# Point mutations in a minibinder against a PqqD family protein

The starting design was a helical minibinder of 84 residues, modelled against a PqqD family protein from Kribbella deserti. All structures and binding effects described here were computed, and experiments might give different answers.

Target sequence: MADTATAAYSLPRYVYASITADGAMLLDTRRKGTWFTVNPTGAHLLRLLLAGATLDQAVTALAAFYGTDRTTIGIDMAHLATDLTLHGLLQQPAQVSGK

Starting design: SRRRFGADSPESWEAALQYLRDGGRRLYDLAVDMILRDPGVRTPRAALRRIARLMERALRRRARRSPDAARVLREFERELRRLQ

The binder's N-terminal loop made backbone hydrogen bonds with target T37 and N39 and placed F5 between a target strand and helix. Its helix 2 ran along the target strand carrying Y16, A17 and S18, while helices 1 and 3 gathered around target W35. Each variant was compared with its parent, the best design at that point.

## 1. L30->F

The L30->F variant's predicted affinity for the target was roughly maintained. In binder helix 2, both leucine and phenylalanine lay against target Y16, A17, S18, M25 and L27. This largely nonpolar patch apparently had room for an aromatic ring but gained little from it. The parent was retained.

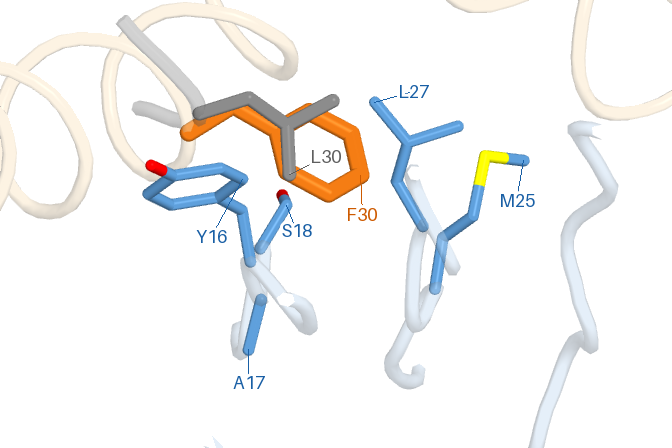
Binder L30->F, with the old side chain in gray, the new one in orange, and target Y16, A17, S18, M25 and L27 in blue. Only one of the repeated predictions is pictured each time, with dashes for its possible hydrogen bonds; only those that persist from model to model count as bonds in the text.

## 2. D38->V

The D38->V variant was compared with the parent, and its predicted binding was judged worse. Either side chain, in the binder loop after helix 2, only grazed target Y16. However, binder D29 lost contact with target S18, and binder D33 lost its hydrogen bond to the target A17 backbone. Valine may have shifted the preceding helix, and it was not kept.

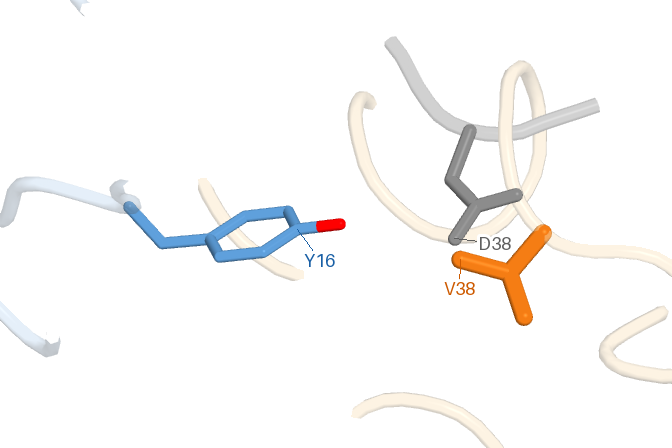
Binder D38->V beside target Y16.

## 3. M34->A

Within the binder, the M34->A mutation decreased the computed affinity. Alanine in helix 2 still touched target Y16, as methionine had, but binder R37 stopped resting on that ring and binder I51 came into contact with it. The long methionine probably filled the space around the tyrosine better than a methyl group could. M34 was retained.

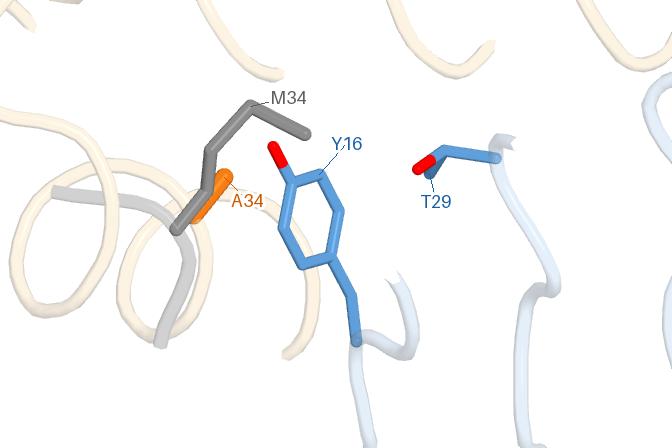
Binder M34->A with target Y16 and T29.

## 4. R25->F

The R25->F variant's modelled affinity stayed about the same. Neither side chain at this position in binder helix 2 made lasting contact with the target, so the added hydrophobic surface presumably had nothing to cover. The parent was unchanged.

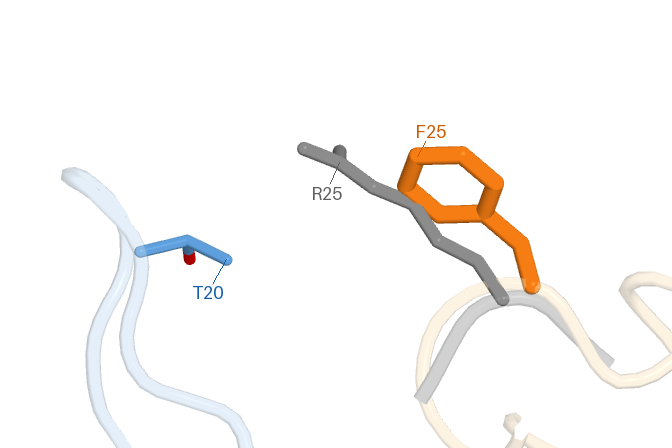
Binder R25->F with target T20.

## 5. L59->R

Set against the parent, the L59->R variant was predicted to bind far worse. L59, in binder helix 3, had rested on target W35, and the variant could not be placed reliably on the target. A long, charged side chain probably suited the nonpolar surroundings of the indole ring poorly. The mutation was discarded.

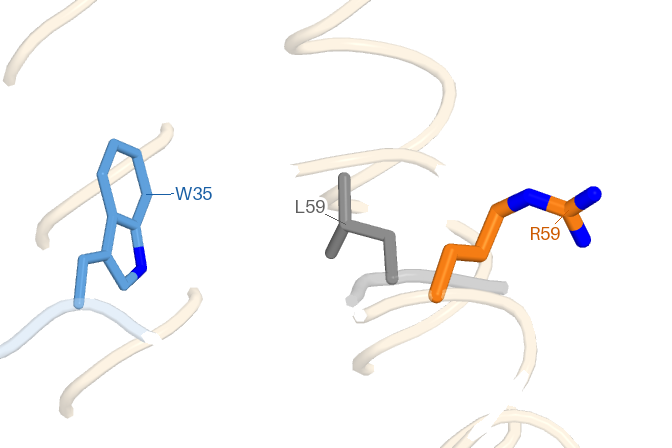
Binder L59->R with target W35.

## 6. Y19->L

The Y19->L mutation increased the binder's predicted affinity. Leucine, in helix 1, kept the tyrosine's contact with target M25, and binder F5 gained one with target L89. A smaller aliphatic side chain may have fitted the methionine more comfortably, although the contacts gave no clear explanation. This variant became the parent.

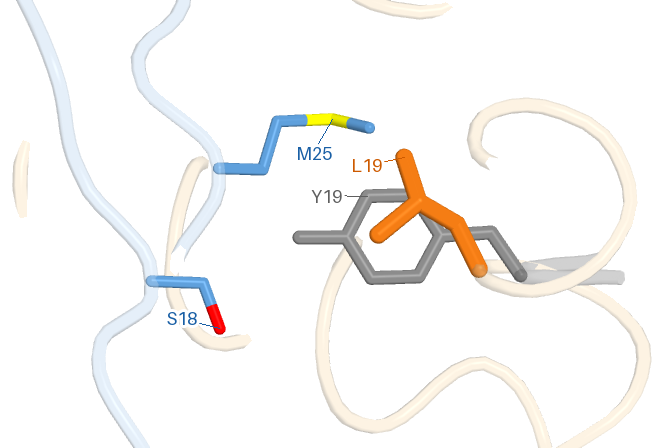
Binder Y19->L with target S18 and M25.

## 7. L30->Y

The L30->Y variant's computed affinity decreased. Tyrosine kept the contacts with target Y16, A17 and S18 and added a hydrogen bond to the target M25 backbone. Meanwhile, binder R26 and D33 lost their hydrogen bonds to the backbone of target G23 and A17, respectively. Since phenylalanine had been tolerated in the earlier parent, accommodating the hydroxyl was a likelier cost than accommodating the ring. L30 was retained.

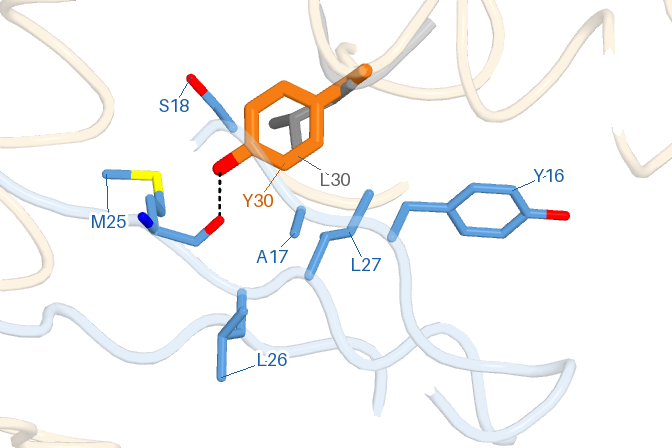
Binder L30->Y with target Y16, A17, S18, M25, L26 and L27.

## 8. L59->R

The L59->R mutation was assessed again, now in the parent carrying L19, and predicted binding was far worse. Leucine had contacted target W35, whereas the arginine variant once more had no dependable binding arrangement. The improvement in helix 1 evidently could not offset a charge at this site, and the variant was dropped.

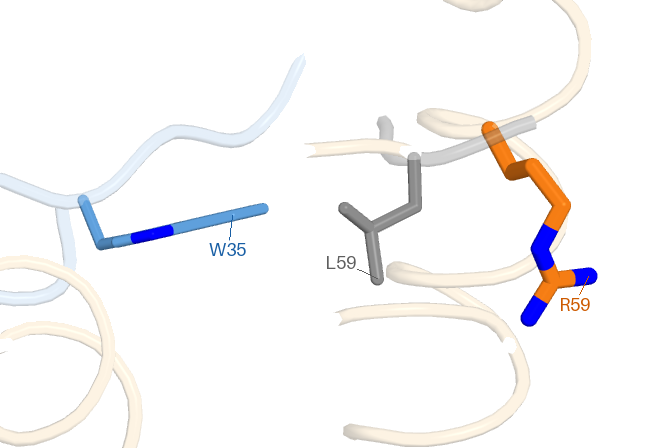
Binder L59->R, laid onto the earlier design's pose, with target W35.

## 9. L54->Q

In binder helix 3, the L54->Q mutation sharply decreased the modelled affinity. Leucine had sat against target T29, which glutamine scarcely reached, although binder A7 gained a contact with target W35. The polar amide was probably a poor substitute for a nonpolar surface against this target loop. L54 was kept.

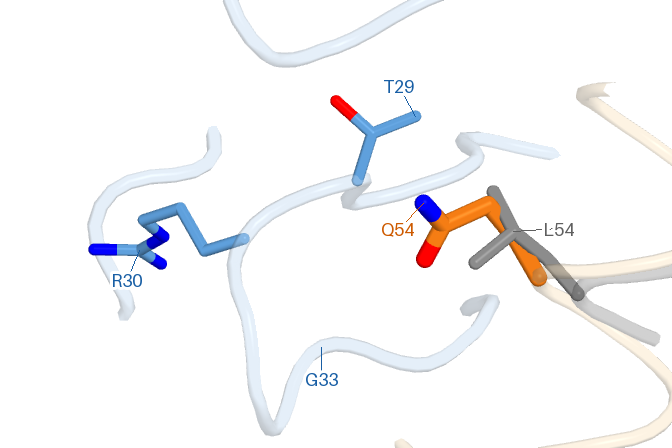
Binder L54->Q with target T29, R30 and G33.

## 10. M34->S

The M34->S variant's predicted affinity fell steeply. Binder M34 had lain against target Y16, and with serine the position of the whole binder became uncertain. Together with the alanine result, this suggested that the site needed nonpolar bulk, and that a short, polar side chain served it especially badly. The parent was retained.

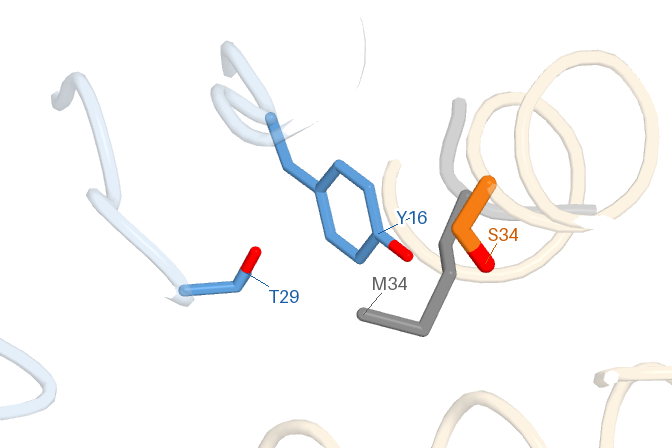
Binder M34->S with target Y16 and T29.

## 11. S12->V

Relative to the parent, the S12->V variant's computed binding was judged worse. S12, in binder helix 1, had hydrogen bonded through its backbone to target W35, while valine only pressed against that residue. The branched side chain may have moved the backbone out of bonding position, a loss that the nonpolar contact did not appear to repay. The mutation was not carried forward.

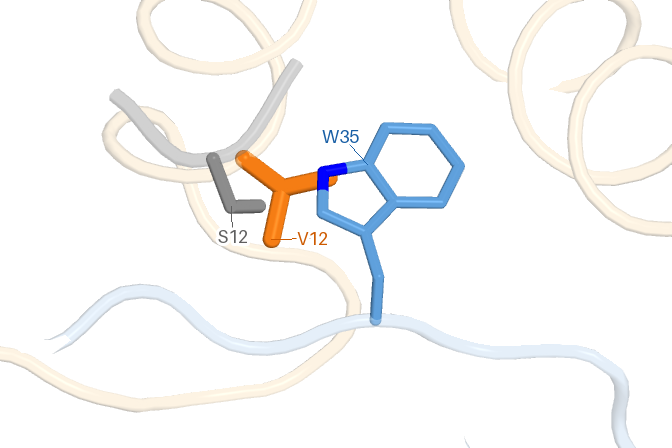
Binder S12->V with target W35.

## 12. G6->L

In the binder's N-terminal loop, the G6->L mutation increased the predicted affinity. Glycine in this parent only brushed target W35, F36 and T37. Leucine restored the backbone-to-backbone hydrogen bond with target T37 seen in the starting design. Being less flexible than glycine, it may have steadied the loop against the target strand. The variant, carrying L6 and L19, became the parent.

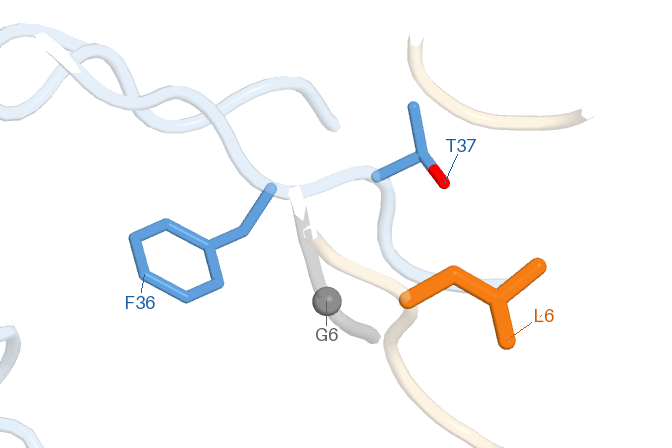
Binder G6->L with target F36 and T37.

## 13. F5->M

The F5->M variant's modelled affinity increased. Binder F5 had contacted target F36, V38, L80, D83, L84 and H87. Methionine instead lay against target N39, T41, M77 and L80 and made a backbone-to-backbone hydrogen bond with N39. Binder W13, R26 and L30 also gained contacts with target W35, M25 and L27, respectively.

In this variant, binder L6 occupied much of the phenylalanine's former site, and binder A7 made the backbone bond with target T37. The loop thus appeared to have slid by one residue, letting neighbouring hydrophobic side chains cover more of the target. The benefit may have depended on L6, since methionine was not tried without it. This variant became the parent.

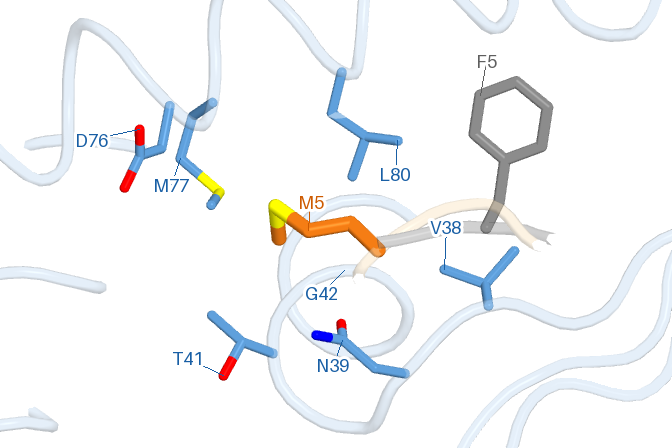
Binder F5->M with target V38, N39, T41, G42, D76, M77 and L80.

## 14. L59->I

The L59->I variant was compared with the new parent, and its predicted binding was worse. Isoleucine still touched target W35, but binder S12 lost its backbone hydrogen bond to that residue, and binder L30 exchanged target S18 and L27 for M25. Branching closer to the backbone may have altered how the helices sat, suggesting that shape mattered here as well as nonpolar character. L59 was kept.

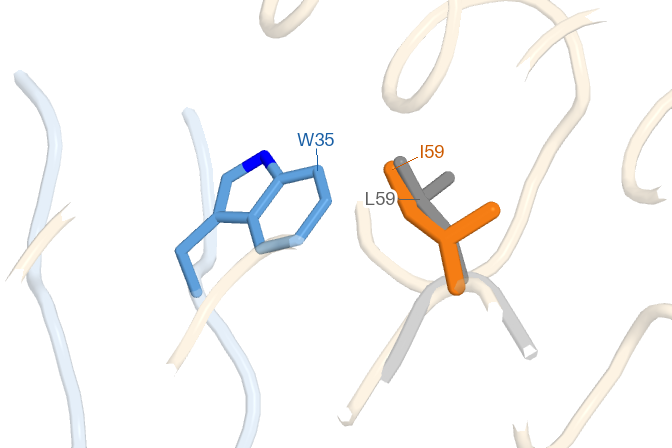
Binder L59->I with target W35.

## 15. A15->W

Within binder helix 1, the A15->W mutation greatly decreased the computed affinity. Alanine had made only glancing contact with target M25 and T37, whereas tryptophan spread over both and onto target D22, G23 and A24. Binder S12 lost its hydrogen bond to target W35, and binder R26 no longer rested on target S18 and M25. The large ring probably acted as a wedge, adding contacts of its own while disturbing others. A15 was retained.

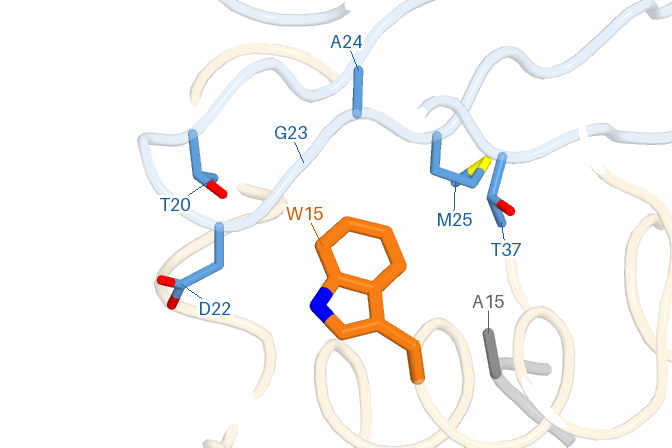
Binder A15->W with target T20, D22, G23, A24, M25 and T37.

## 16. R37->V

The R37->V variant's predicted affinity dropped markedly. At the end of binder helix 2, arginine had lain against target Y16 and hydrogen bonded to the backbone of target R13 and V15. Valine touched target R13 and Y16, but its side chain could not donate hydrogen bonds. Losing that polar anchor was the likely cause, and the mutation was discarded.

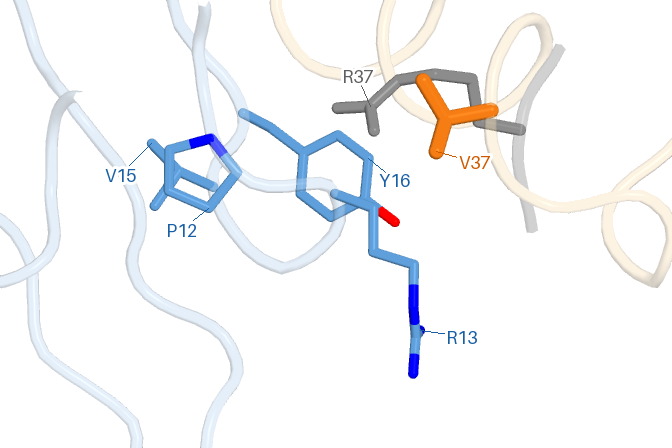
Binder R37->V with target P12, R13, V15 and Y16.

## Final design

The best design was variant 13, which combined Y19->L, G6->L and F5->M. It was predicted to bind far better than the starting design, and its interface was modelled with confidence.

Final sequence: SRRRMLADSPESWEAALQLLRDGGRRLYDLAVDMILRDPGVRTPRAALRRIARLMERALRRRARRSPDAARVLREFERELRRLQ

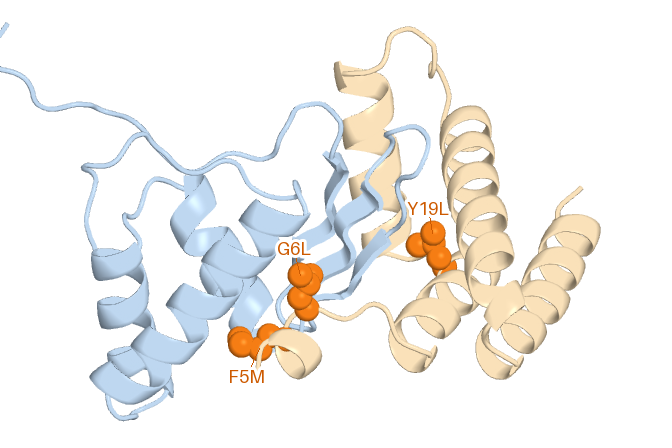
The final complex, with the target in pale blue, the binder in pale orange, and the side chains changed by F5->M, G6->L and Y19->L as orange spheres.

## What the target favored in a binder

The predictions favored an N-terminal loop that paired its backbone with target T37 and N39 and presented adjacent hydrophobic side chains. Binder M5 reached toward target M77 and L80, while binder L6 sat among target F36, L84, H87 and L89.

Along the target's Y16 strand, they favored nonpolar bulk at binder positions 30 (leucine or phenylalanine) and 34 (methionine), with arginine at 37 to reach the target backbone. Target W35 was best served by leucine at binder position 59 and serine at 12, and target T29 by leucine at 54. Near target M25, leucine was preferred at binder position 19 and the small alanine at 15.

In the binder, the predictions argued against charge at 59, a polar side chain at 54, tyrosine at 30, short side chains at 34 or 37, and a large ring at 15. Beta-branched replacements at 12, 38 and 59 also fared poorly. A new hydrogen bond or a broader contact did not by itself improve modelled binding, and several such gains came at the expense of the existing hydrogen bonds to the target's strands.